# Fitting a Minibinder to a Puccinia Glutaredoxin Domain-Containing Protein

How do you cover a surface where oily side chains lie among charged and polar ones? Burying the first kind usually pays, while burying the others strips away water that has to be replaced by a partner. That was the problem posed by this site on a glutaredoxin domain-containing protein from Puccinia.

Here is the target: MLSIFRMMRSFTNCSLLKMSTNTNVPSINELNKIQSSIDSLISSNKVMIFSKSYCPYCERSKRFLSDKLDTIQNKEIKIKSLELDLEPNGTIIQNLLSKRLNKEKISVPQIFINSQHIGGCDDLLAKEQKGELDQLL

And here is the starting minibinder, 89 residues long: SARKKKNKLDILDYMLDVPEASIQEIGQLTVELMEKFANDPEFKKEFKPLSKEYVRMVKSGEAHDHKKRQKLYRKELRLMQKVFRRQNQ

Every structure and outcome that follows was predicted by computer, and none was tested at the bench. In each round, a script edited the best design so far, which I'll call the parent sequence. Edited positions always belong to the binder.

## The binder's second, third and fourth helices

Round 1 combined Q28E in helix 2, A38V in the following loop and V58I in helix 3. The starting design had no reliable placement on the target, so the old residues had no contacts to assign. The variant's interface was predicted to bind worse. It found no dependable position either, leaving the decline unexplained, and it was dropped.

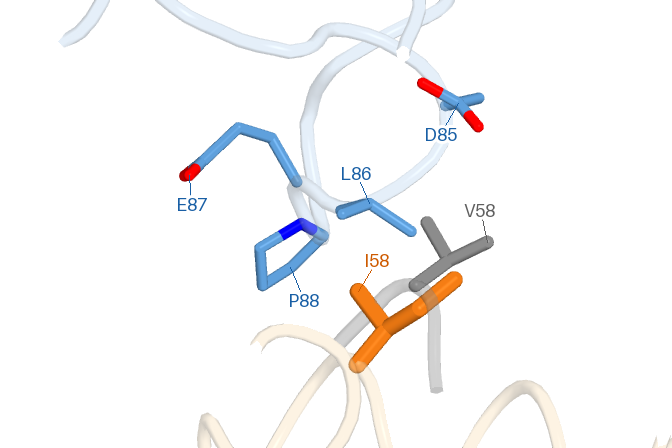
V58I with target D85, L86, E87 and P88, the old binder overlaid on the new pose; old side chains are gray, new ones orange and target residues blue. Dashes in these pictures mark polar contacts in a single prediction; the text counts only contacts that most of the models share.

Round 2 paired E32R in helix 2 with E76N in helix 4, replacing two glutamates with no known partners. Under these edits, modelled binding was worse. The placement remained too uncertain to suggest why, and the parent sequence stayed.

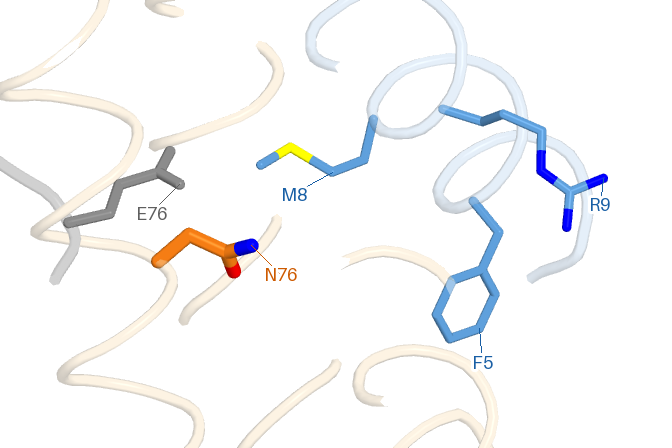
E76N with target F5, M8 and R9.

Round 3 made one edit, Y54F, taking the hydroxyl off a helix 3 tyrosine that likewise had no assignable contacts. With Y54F, the binder was expected to bind more tightly. A credible complex appeared, with the new ring against target M8 and F11. Those greasy side chains probably suited a ring that had no hydroxyl to pull out of water. Y54F was carried forward.

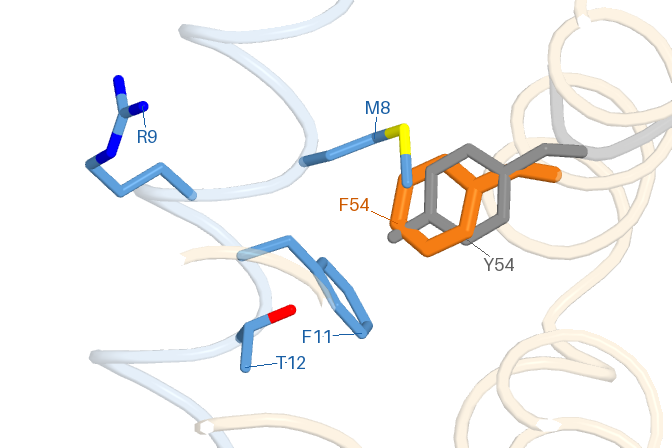
Y54F with target M8, R9, F11 and T12.

## Where helices 1 and 2 met the target

Round 4 put D10Q and Y14H into helix 1. The aspartate had rested against target K99, and the tyrosine among target P26, L31, I92, N95 and L96. Carrying both edits, the binder was severely impaired in predicted binding relative to the parent sequence, which I therefore keep as the reference. The variant had no clear placement. Losing an acid beside a lysine might have been responsible, as might putting a smaller, more polar ring in a largely hydrophobic patch.

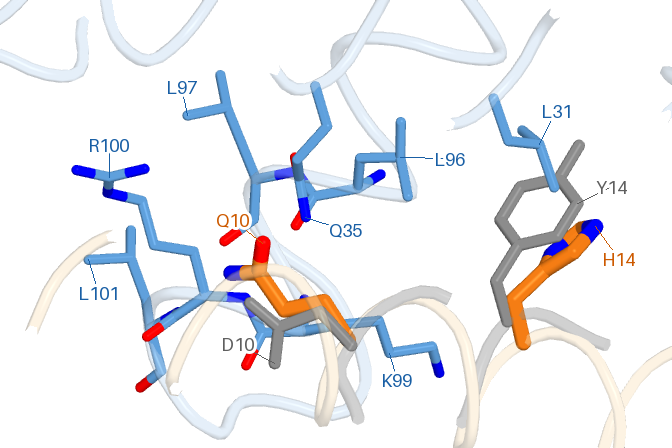
Y14H and D10Q, overlaid on the earlier pose, with target L31, Q35, L96, K99 and R100.

Round 5 tried D10G, Q28R and M34Y. On the target, the aspartate had touched K99, the glutamine I28, and the methionine F5, M8 and R9. The computed binding outlook was strongly negative. No trustworthy contacts remained, and the edits were discarded. Glycine could have loosened helix 1, or the larger side chains could have crowded helix 2 against the target.

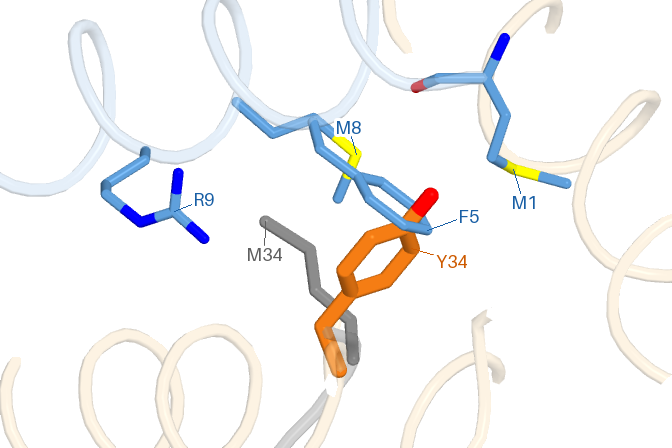
M34Y, overlaid on the earlier pose, with target M1, F5, M8 and R9.

Round 6 combined E25Q in helix 2 with K44Y in helix 3. The glutamate had skimmed target V25 through I28, and the lysine had leaned on target M1. This variant's interface was predicted to bind far worse. It lacked a reliable position and was set aside. Perhaps the glutamate's charge mattered, since acids often stabilize the start of a helix, but the tyrosine could equally have interfered.

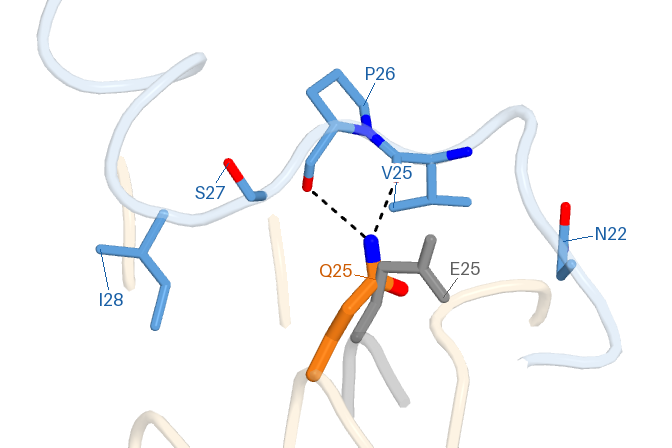
E25Q with target N22, V25, P26, S27 and I28.

Round 7 brought V31Y and E76L. The helix 2 valine had sat against target R9 and T12, while the helix 4 glutamate had grazed target M8. Under this pair, predicted binding was far better. The tyrosine lay against target F5 and R9, and the leucine still only brushed target M8.

Elsewhere, binder E25 gained contact with target S27 and a hydrogen bond to the backbone of target I28, and binder F47 reached target I4. Losses included the salt bridge from binder E35 to target R9. More bulk at position 31 may have helped, as may removing a charge near methionine. Both edits entered the parent sequence.

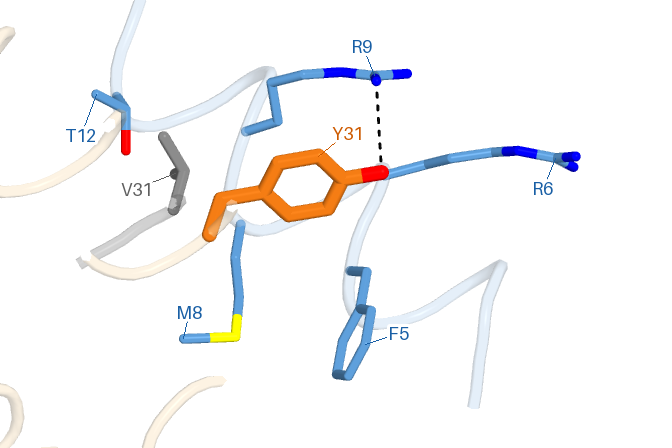
V31Y with target F5, R6, M8, R9 and T12.

## Around target K99, I28 and L31

Round 8 tested D10E alone, lengthening the acid beside target K99 by one carbon. With D10E, the binder was expected to bind less tightly. The glutamate kept that contact and even added a salt bridge to target R100 and a hydrogen bond to target Q35. But binder K6 lost its hydrogen bond to the backbone of target K99, and binder E35 left target F5. The longer side chain apparently disturbed more than it gained, so aspartate stayed.

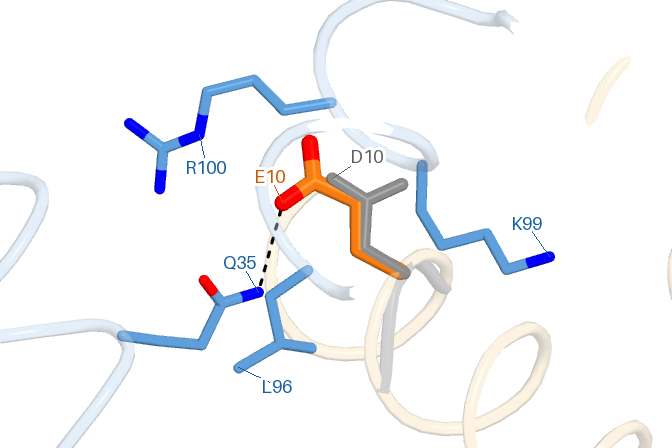
D10E with target Q35, L96, K99 and R100.

Round 9 joined I23Y to E25Q in helix 2. The isoleucine had lightly touched target T12 and L17, and the glutamate had contacted target S27 and I28, hydrogen-bonding to the latter's backbone. Carrying these edits, the binder was greatly impaired in modelled binding. It had no convincing placement and was dropped. A disturbed hydrogen bond or an oversized ring could each have been the cause.

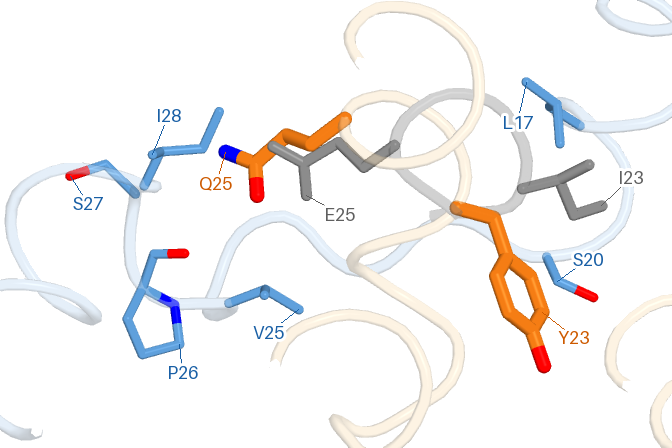
E25Q and I23Y with target L17, S20 and V25 through I28.

Round 10 made I11T in helix 1 and H64I in a loop. The isoleucine had pressed against target L31 and N32, and the histidine had grazed target F11, L16 and L17. The predicted binding outlook was sharply negative. Threonine kept target L31 and hydrogen-bonded to target Q35, while the new loop isoleucine held no lasting contact. A hydroxyl beside leucine may have been costly, or the loop may have needed its histidine. Neither edit was kept.

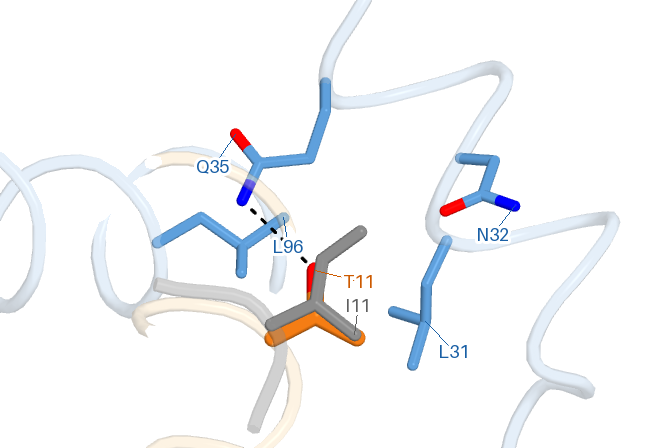
I11T with target L31, N32, Q35 and L96.

Round 11 combined R3K, E20Q and E25I. Binder R3 had touched target D39, close to the like charge of target R100. Binder E20 had met target N22, and binder E25 had held target S27 and I28. The variant's interface was computed to bind far worse. It had no dependable placement and was discarded. Isoleucine's side chain could not have made the glutamate's hydrogen bond, though the other edits may have shared the blame.

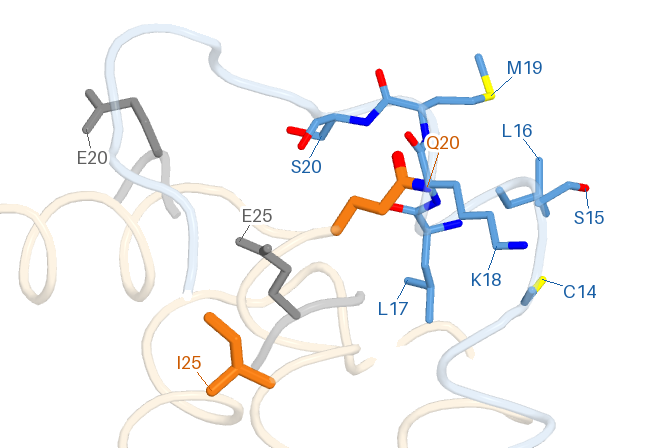
E25I and E20Q, overlaid on the earlier pose, with target C14 through S20.

Round 12 isolated Q28E, at a glutamine that by then just reached target R9 and T12. Under Q28E, predicted binding was essentially unaffected. The glutamate formed a salt bridge with target R9, and binder Y73 met target T12, while binder E35 lost target F5. The bridge may only have repaid the cost of displacing water. The parent sequence stood.

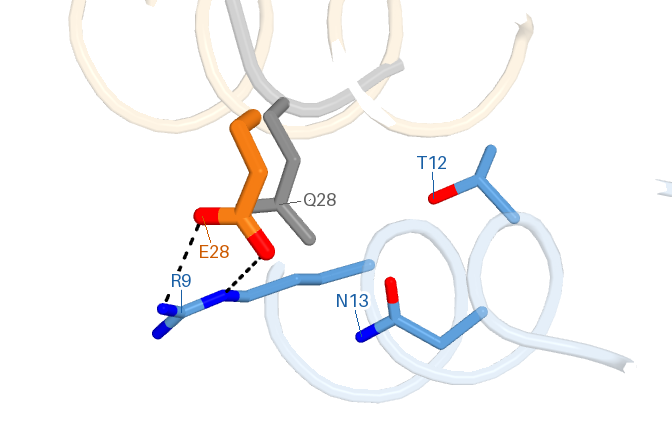
Q28E with target R9, T12 and N13.

Round 13 made I11A, trimming the side chain that lay against target L31 and N32. With I11A, the binder was expected to bind about as tightly. Alanine only brushed target L31 and Q35; binder Y14 picked up target P26, and binder E35 lost target F5. Bulk seemed dispensable here, which pointed to threonine's polarity or H64I as the trouble in round 10. Isoleucine was retained.

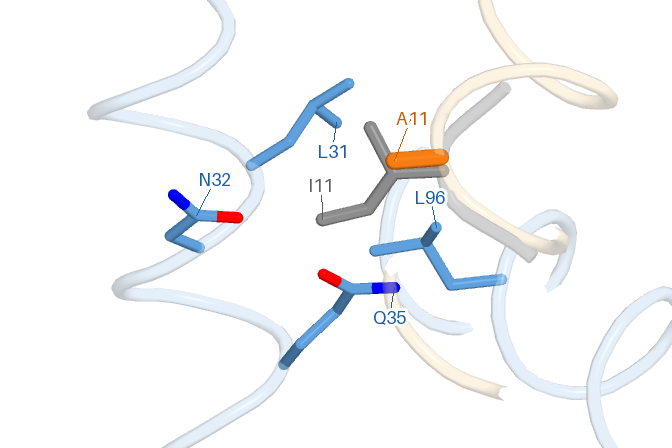
I11A with target L31, N32, Q35 and L96.

Round 14 paired D17W with I23H. The helix 1 aspartate had formed a salt bridge with target K99, and the isoleucine had skimmed target T12 and L17. Carrying this pair, the binder fell far below the parent sequence in predicted binding. Its position became uncertain, and it was dropped. Giving up the salt bridge was one plausible cause, and a polar ring at position 23 another.

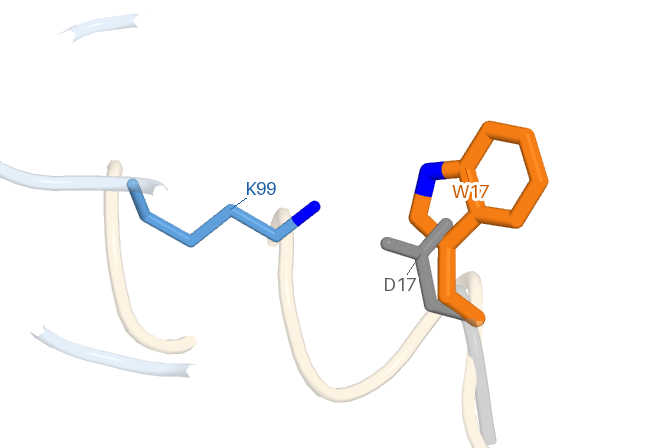
D17W, overlaid on the earlier pose, with target K99.

## Along the target's N-terminal helix

Round 15 introduced V18R and A38V in loops and R69L in helix 4. On the target, the valine had touched V25, the alanine F5, and the arginine, faintly, F11 and L17. The computed binding outlook was positive. Binder R18 kept target V25, binder V38 reached target M1, and binder L69 had no stable partner.

Binder E20 also gained target V25, and binder Y31 gained target M8 and a hydrogen bond to target T12, although binder M34 lost target M8. A snugger fit along this helix may have contributed, but no single edit could be credited. All three were carried forward.

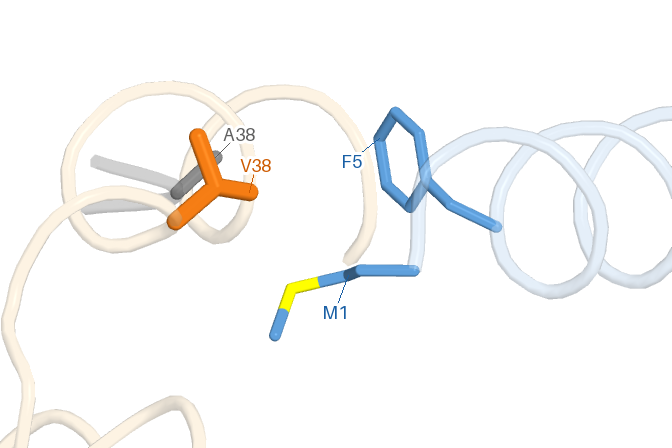
A38V with target M1 and F5.

Round 16 tried V58I, A63G and L72I. The valine and alanine had both rested on target F11, while the helix 4 leucine had no persistent contact. This variant's interface was predicted to bind much the same. Binder I58 stayed on target F11, the glycine grazed target F11, L16 and L17, and binder I72 remained unengaged. These modest changes probably preserved the hydrophobic cover, and they were not adopted.

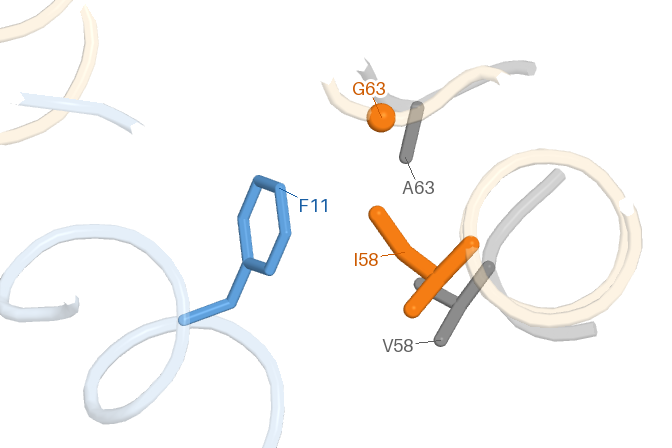
A63G and V58I with target F11.

Round 17 combined K5L with Y31I. The helix 1 lysine had no regular partner. The tyrosine had touched target F5, M8, R9 and T12, hydrogen-bonding to that threonine and to the methionine's backbone. Under these edits, modelled binding was better. The leucine made no lasting contact, and the isoleucine kept only target M8 and R9.

Farther away, binder R3, I11 and L29 gained contacts with target D39, Q35 and I28, respectively, while a few others lapsed, including a hydrogen bond from binder K6 to the backbone of target R100. Isoleucine, between valine and tyrosine in size, may have let the helices settle, or leucine may have steadied helix 1. Both edits were kept.

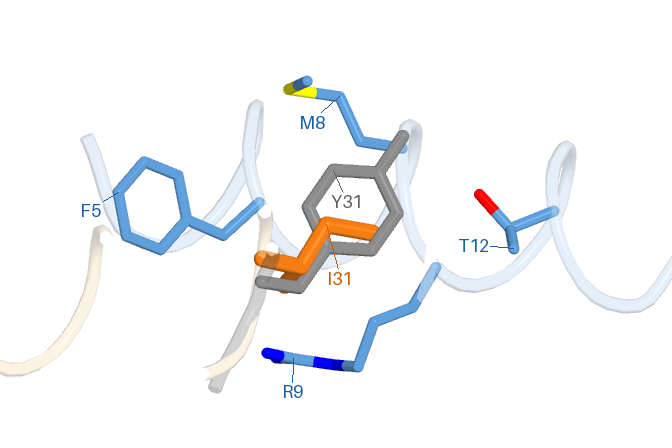
Y31I with target F5, M8, R9 and T12.

## The whole interface

That round produced the best design, which differed from the start by K5L, V18R, V31I, A38V, Y54F, R69L and E76L. It had a confidently modelled interface and was predicted to bind far better than the starting design.

Here is its sequence: SARKLKNKLDILDYMLDRPEASIQEIGQLTIELMEKFVNDPEFKKEFKPLSKEFVRMVKSGEAHDHKKLQKLYRKLLRLMQKVFRRQNQ

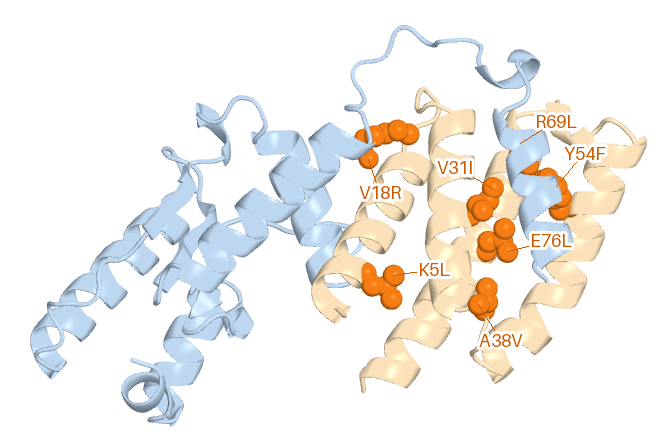
The whole final complex, with the target pale blue, the binder pale orange and the side chains that differ from the start as orange spheres.

So what did this target want? The predictions favored hydrophobic cover for target M1, I4, F5, M7, M8 and F11, supplied by binder I31, M34, V38, F47, F54 and V58. Phenylalanine over tyrosine at position 54 was the one gain traced to a single edit. A second patch, around target I28, L31, I92 and L96, took binder Y14, M15 and L29, with either isoleucine or alanine tolerated at binder position 11.

Among polar contacts, the predictions favored aspartates at binder positions 10 and 17 beside target K99, and glutamate at 25 for the backbone of target I28. They argued against lengthening binder D10. They also argued against replacing binder Y14, D17, E25 or H64, or putting a ring at position 23, although those changes only came alongside others. And they gave no reason to chase extra salt bridges, since neither the one to target R100 nor the added one to target R9 improved predicted binding.